How can a small helical protein grip a surface that mixes charged and oily groups? The site on endoribonuclease YbeY from Alphaproteobacteria presents arginine and aspartate alongside phenylalanine rings, so a binder has to reconcile their different chemistries. All structures and binding effects here are computed, and are best read as plausible estimates rather than measurements.

Target sequence: MITVELQTVCPDWPQDQGHPLAERCAAILGAEMPEVSGVIALRLTDDTELQALNKSFRGKDTPTNVLSFPADPFSTPPGEDLFLGDIAIAYGVCAREAEARAFPLDRHLAHLILHGFLHLLGYDHQSDADAAVMEDLEATLMDRLGYGNPYAGDEASS

Starting 90-residue binder: MFFERFESEEDLRELRREIKWQFREFVRLYILAMEGRGAIYREFRERFRRVREFLEELLERVTDESLYRLAFSLLQQMKAMYRFFEELNR

Predicted complex (target, then binder):
Amino acid sequence: MITVELQTVCPDWPQDQGHPLAERCAAILGAEMPEVSGVIALRLTDDTELQALNKSFRGKDTPTNVLSFPADPFSTPPGEDLFLGDIAIAYGVCAREAEARAFPLDRHLAHLILHGFLHLLGYDHQSDADAAVMEDLEATLMDRLGYGNPYAGDEASS
Amino acid sequence: MFFERFESEEDLRELRREIKWQFREFVRLYILAMEGRGAIYREFRERFRRVREFLEELLERVTDESLYRLAFSLLQQMKAMYRFFEELNR
Repeated sequence: MITVELQTVCPDWPQDQGHPLAERCAAILGAEMPEVSGVIALRLTDDTELQALNKSFRGKDTPTNVLSFPADPFSTPPGEDLFLGDIAIAYGVCAREAEARAFPLDRHLAHLILHGFLHLLGYDHQSDADAAVMEDLEATLMDRLGYGNPYAGDEASS
Repeated sequence: MFFERFESEEDLRELRREIKWQFREFVRLYILAMEGRGAIYREFRERFRRVREFLEELLERVTDESLYRLAFSLLQQMKAMYRFFEELNR
């Protein structure tokens, strides 16, 4: 079972959307991967904090939408639930991306949450093959949430 | 920003989450610093100072026993880690 500890530190985030959405995302992911268990910390924050984190830990002094930080293998105390890691999401970048793509904010936030979850579990998109696997899984999870495929504009059915 | 007096269970839960986030971010920088990445040393030292001040200020204000013990325990761990870093890099 995957559980989420949500913290909203930027007041621009809608107060009534974050927690229910995060719980639905965790439930859908847990159903897809029943062998995965643990706690994920989700931090809904601002562009300033994400830019600082991106600079410190990725060497890029630019705004970004989401960062994932896998747990140190020794960060879970004995007898406690396994800590899987942290996800931080920037309001301003998320909101601007949603607006630019004409998506509701909750739809785009759900995609960023799931994207962050998959990164914590070891998925990446550094190669075309890895990206296809991750995008397929994201599409499945987004569809189960009722939001449809986030990559629909990128697909060419043959 | 200085904390107001904490009176609700929701405020305490949010503060526990913030304490744990700040500690984990400190640990991430500590790991990079201990790997010998000299470019990160200034940021690591500044982060230690800020998180220490945050926890010390919190310990002066919080009355909840569980939250006090968490903050105190993490502060002591941070100080020990920082002392070890400083001994290796004096």

The starting binder meets the target mainly through its second helix, and is the initial running best.

## Variant 1

Problem: Is E to L at position 18 tolerated without loss of predicted affinity?

Solution: No, predicted affinity falls sharply. Binder E18, on the second helix, hydrogen-bonds to target Q7 and forms a salt bridge with target R43. Leucine's side chain can do neither, which probably explains why no reliable binding pose emerges.

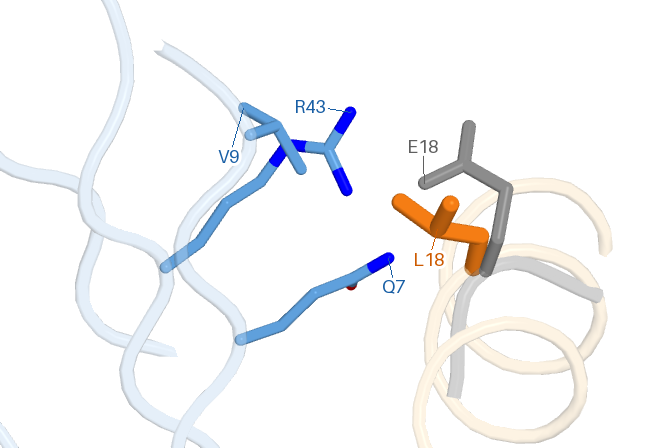
E to L at position 18, overlaid on the earlier pose near target Q7, V9 and R43, with the old side chain gray, the new one orange and target residues blue. The close-ups each come from a single predicted structure, whose polar contacts are dashed; some don't hold up in repeat predictions, and the text doesn't count them.

## Variant 2

Problem: Which is predicted to bind more strongly, the running best or a variant with E to Q at position 18, K to E at 20, R to K at 24 and L to V at 29?

Solution: The prediction favors the running best, by far. The variant finds no dependable pose. It neutralizes E18, reverses the charge that pairs with target E5, and shortens side chains touching target F83, D86 and F57. Any of these could contribute.

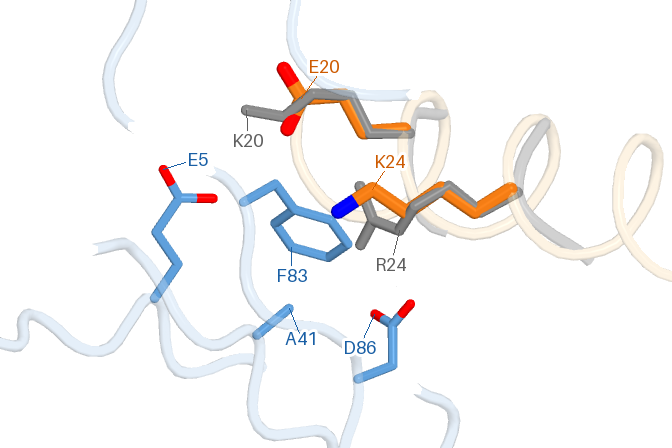
R to K at 24 and K to E at 20, overlaid on the earlier pose near target E5, F83 and D86.

## Variant 3

Problem: Is the variant with L to F at position 29 predicted to be a stronger binder than the running best?

Solution: Yes, it is predicted to be stronger and becomes the running best. Leucine touches target F57, while the larger ring also reaches S56, plausibly covering more of that target helix. Elsewhere, binder V27 and M81 gain contact with target F74, and binder I31 with D72, although binder E25 loses its packing against F57.

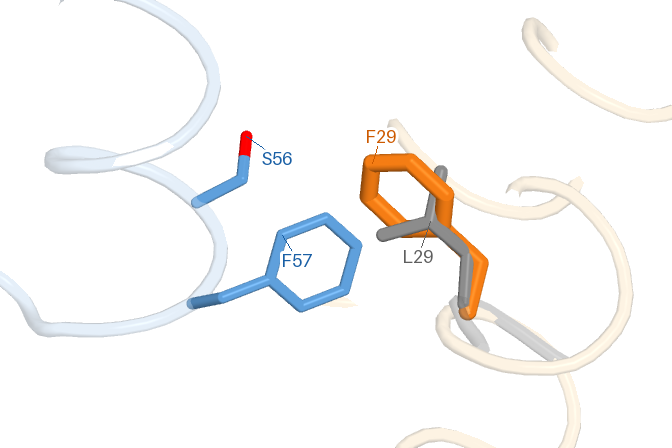
L to F at 29 beside target S56 and F57.

## Variant 4

Problem: Can I order W to F at position 21, E to M at 25, F to I at 29 and E to P at 43 together without worrying about losing predicted binding?

Solution: Yes, binding is predicted to improve, and all four carry forward. Binder F21 keeps tryptophan's contacts with target R43 and D86 but gives up L53. M25 replaces a barely engaged glutamate and nestles against target F57 and F69, a sensible setting for an oily chain. I29 retains only F57, and P43, on the third helix, trades a hydrogen bond to target S56 for packing.

Binder R28 also gains hydrogen bonds to the backbone of target F69 and P70, while binder R17, R24 and V27 lose some contacts. No single mutation can claim the gain.

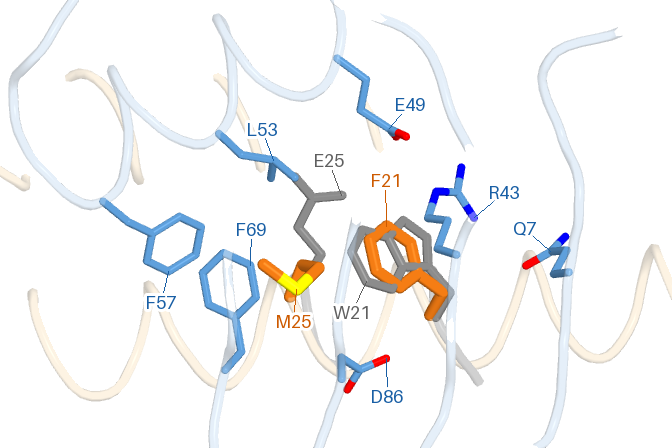
W to F at 21 and E to M at 25 among target R43, L53, F57, F69 and D86.

## Variant 5

Problem: Could F to P at position 2 weaken the modelled interaction?

Solution: Unlikely; predicted binding stays similar. Neither residue makes lasting target contact from this spot on the first helix. The running best keeps F2.

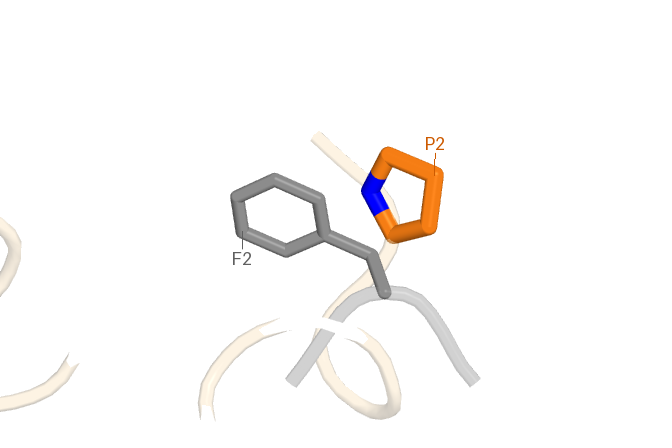
F to P at 2, with no target residue close enough to draw.

## Variant 6

Problem: Is the predicted effect of F to N at position 21 enhancing, neutral or detrimental?

Solution: Strongly detrimental, with no trustworthy pose. The binder's ring lies against target R43 and D86. Small, polar asparagine probably cannot replace that broad surface, even between charged neighbors.

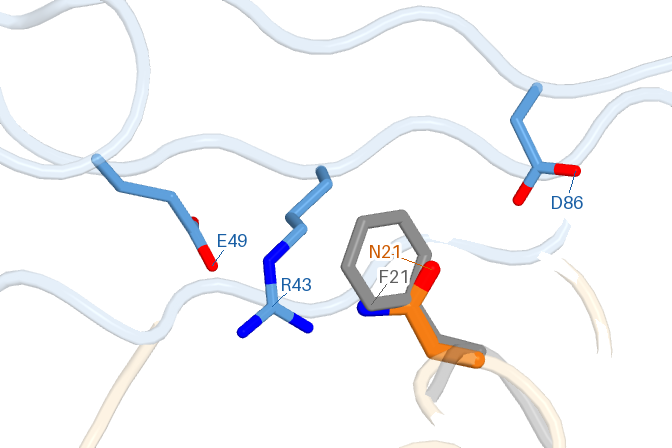
F to N at 21, overlaid on the earlier pose near target R43, E49 and D86.

## Variant 7

Problem: Are E to A at position 18, R to K at 28, L to A at 32 and R to L at 47 tolerated together?

Solution: No, much predicted affinity is lost. A18 holds target Q7 only through a backbone hydrogen bond and loses the R43 salt bridge. K28 pairs with target D72 instead of D86 and keeps the backbone bond to P70, but not F69. A32 no longer reaches target F57, and L47 loses arginine's glancing contacts. These losses apparently outweigh new contacts from binder R17 and M25.

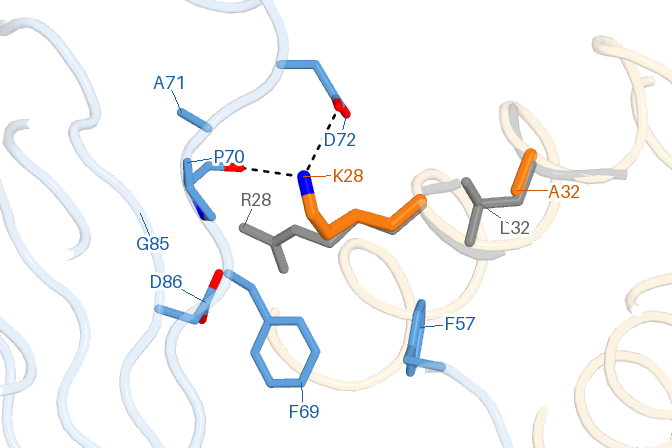
R to K at 28 and L to A at 32 near target F57, F69, P70, D72 and D86.

## Variant 8

Problem: Which is expected to bind more strongly, the running best or a variant with Q to L at position 22, R to K at 24, R to I at 28 and L to E at 32?

Solution: The running best is predicted to be far stronger, and the variant has no convincing pose. Binder Q22 only grazes the target, but both arginines pair with target D86. Isoleucine cannot supply R28's polar bonds, and glutamate puts charge where leucine meets target F57. The individual costs are unresolved.

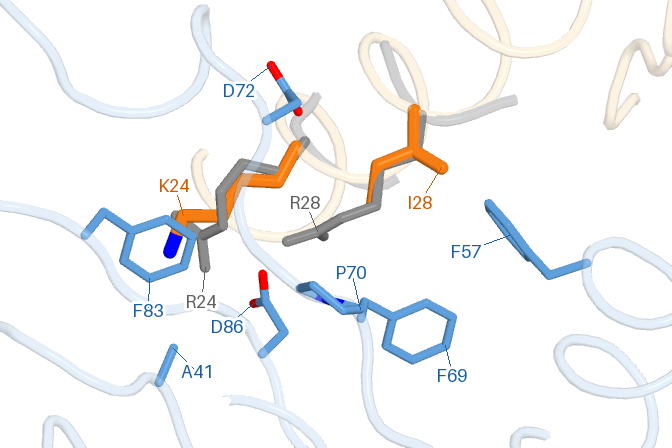
R to I at 28 and R to K at 24 near target F57, F69, F83 and D86.

## Variant 9

Problem: Is combining F to L at position 21, R to N at 24, M to Q at 25 and I to L at 29 expected to make a stronger binder?

Solution: No, the variant is predicted to be much weaker, without a settled pose. The binder loses its ring against target R43 and a positive charge beside D86, and turns polar against F57 and F69. Leucine at 29 is accommodated in the starting pose, so the other mutations seem likelier causes.

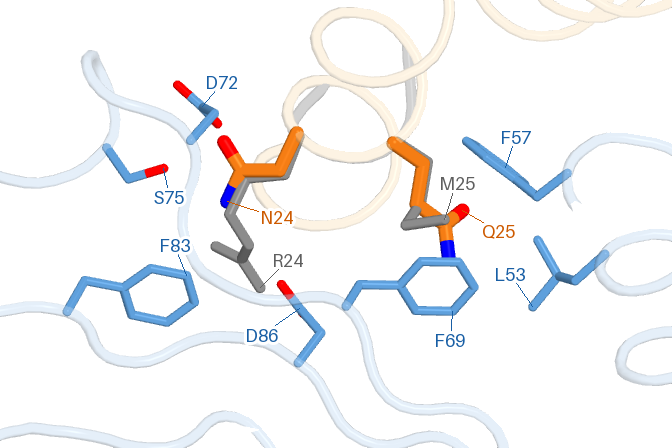
R to N at 24 and M to Q at 25, overlaid on the earlier pose near target F57, F69, F83 and D86.

## Variant 10

Problem: Can I order F to L at position 6 without worrying about losing predicted binding?

Solution: Yes, predicted binding holds steady. This first-helix position has no persistent target contact with either side chain. The running best is unchanged.

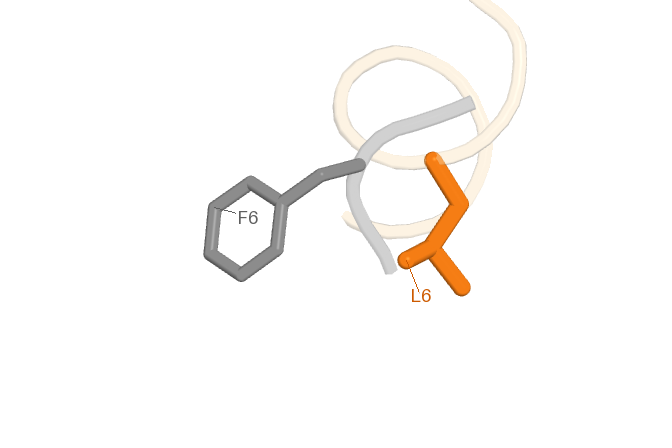
F to L at 6, with no target residue near enough to show.

## Variant 11

Problem: Could E to L at position 14, E to D at 18, F to Y at 21 and R to M at 28 together weaken the modelled interaction?

Solution: Yes, predicted binding weakens greatly. L14 preserves a backbone hydrogen bond to target Q7, and Y21 exchanges packing on target D86 for packing and a hydrogen bond with E49. The shorter D18 still pairs with target R43 but misses Q7. M28 touches target F57 and F69 yet lacks arginine's salt bridge and backbone bonds. The lost polar links are plausible causes.

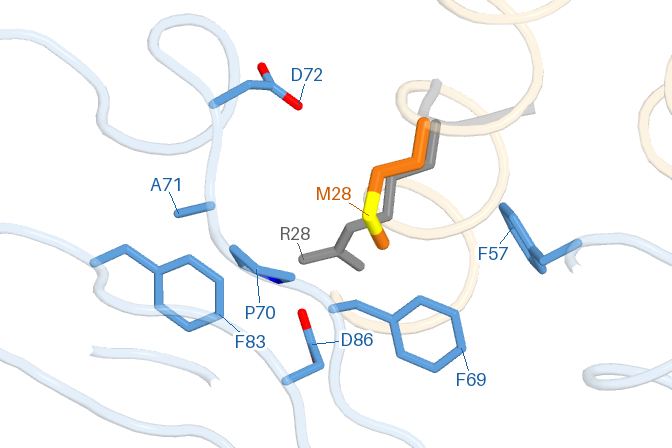
R to M at 28 near target F57, F69, P70 and D86.

## Variant 12

Problem: Is the predicted effect of R to F at position 24 enhancing, neutral or detrimental?

Solution: Detrimental, by a wide margin. The ring keeps contact with target F83 and adds S75, but the salt bridge to D86 disappears. Since this is the only mutation, it suggests that packing cannot substitute for charge here.

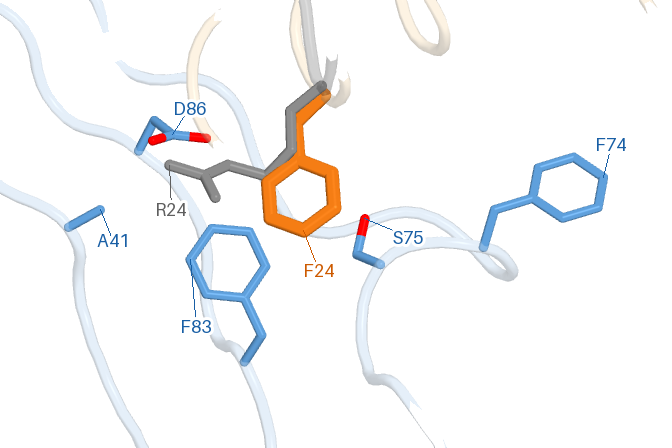
R to F at 24 near target S75, F83 and D86.

## Variant 13

Problem: Is I to M at position 29 tolerated without loss of predicted affinity?

Solution: Yes, predicted affinity is essentially unchanged. Both oily side chains rest on target F57, which appears to accept different shapes. The running best retains I29.

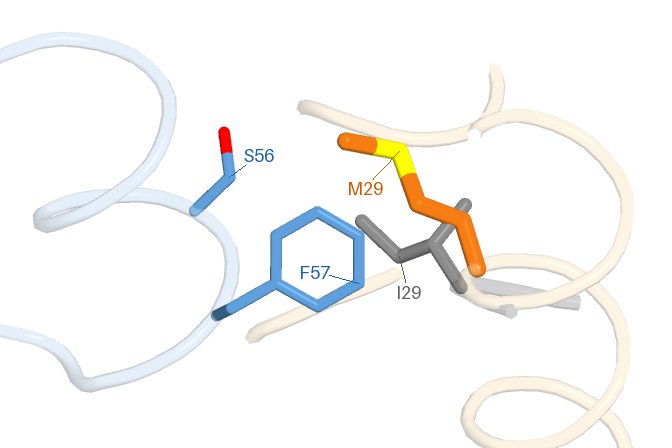
I to M at 29 beside target S56 and F57.

## Variant 14

Problem: Which is predicted to bind more strongly, the running best or a variant with E to A at position 14, E to P at 18, F to G at 21 and R to Q at 28?

Solution: The running best, by a large predicted margin. The variant has no credible pose. Binder position 14 bonds to target Q7 through backbone, which alanine could preserve, but the salt bridges at 18 and 28 and the ring at 21 are removed. Proline and glycine may also destabilize the helix.

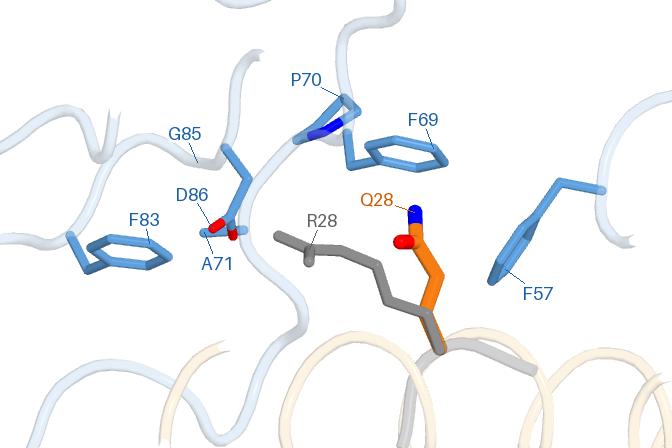
R to Q at 28, overlaid on the earlier pose near target F69, P70 and D86.

## Variant 15

Problem: Is a variant with E to L at position 14, F to Y at 21, R to L at 28 and I to F at 29 expected to be stronger than the running best?

Solution: No, it is predicted to be weaker. L14 keeps the backbone bond to target Q7, Y21 hydrogen-bonds to target E49, and F29 spreads across target L53, S56 and F57. However, L28 retains only packing against F57 and F69, while binder M25 loses F57 and P43 loses S56. The drop is smaller than in variant 11, perhaps because E18 survives or F29 compensates.

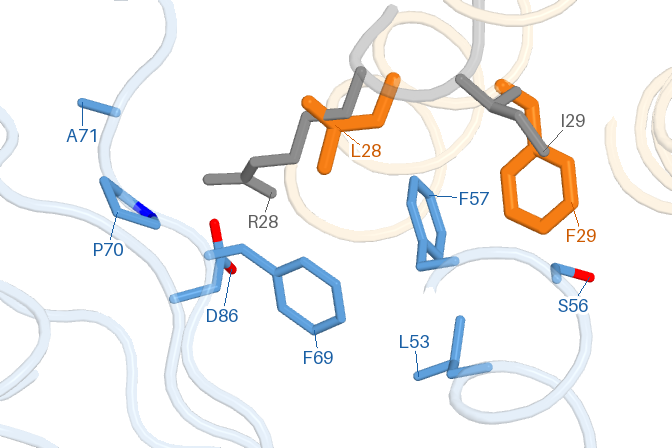
R to L at 28 and I to F at 29 near target L53, S56, F57, F69 and D86.

## What this target wants

The overall best is variant 4, with a confidently modelled interface and far better predicted binding than the start. It carries F21, M25, I29 and P43.

Final sequence: MFFERFESEEDLRELRREIKFQFRMFVRIYILAMEGRGAIYRPFRERFRRVREFLEELLERVTDESLYRLAFSLLQQMKAMYRFFEELNR

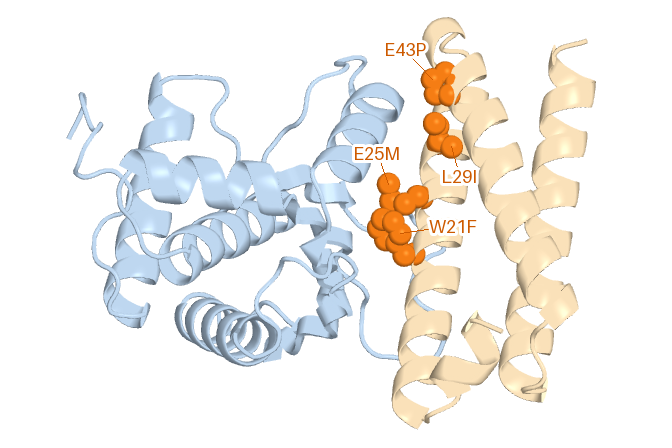
The final complex, with the target pale blue, the binder pale orange and side chains that differ from the start as orange spheres.

The predictions favor a second helix that combines specific polar anchors with oily packing. Binder E18 serves target Q7 and R43, F21 covers R43 and D86, and R24 pairs with D86. Single mutations support keeping all three. Binder R28 appears to link D86 with the backbone of F69 and P70, although it is only ever replaced alongside other residues.

Around target F57, the predictions favor hydrophobic side chains at binder positions 25, 29 and 32, with some freedom of shape at 29. The mutations tried at 2 and 6 make little difference. The predictions argue against exchanging the charged anchors for oily groups, even where packing survives, and against a small polar residue at 21.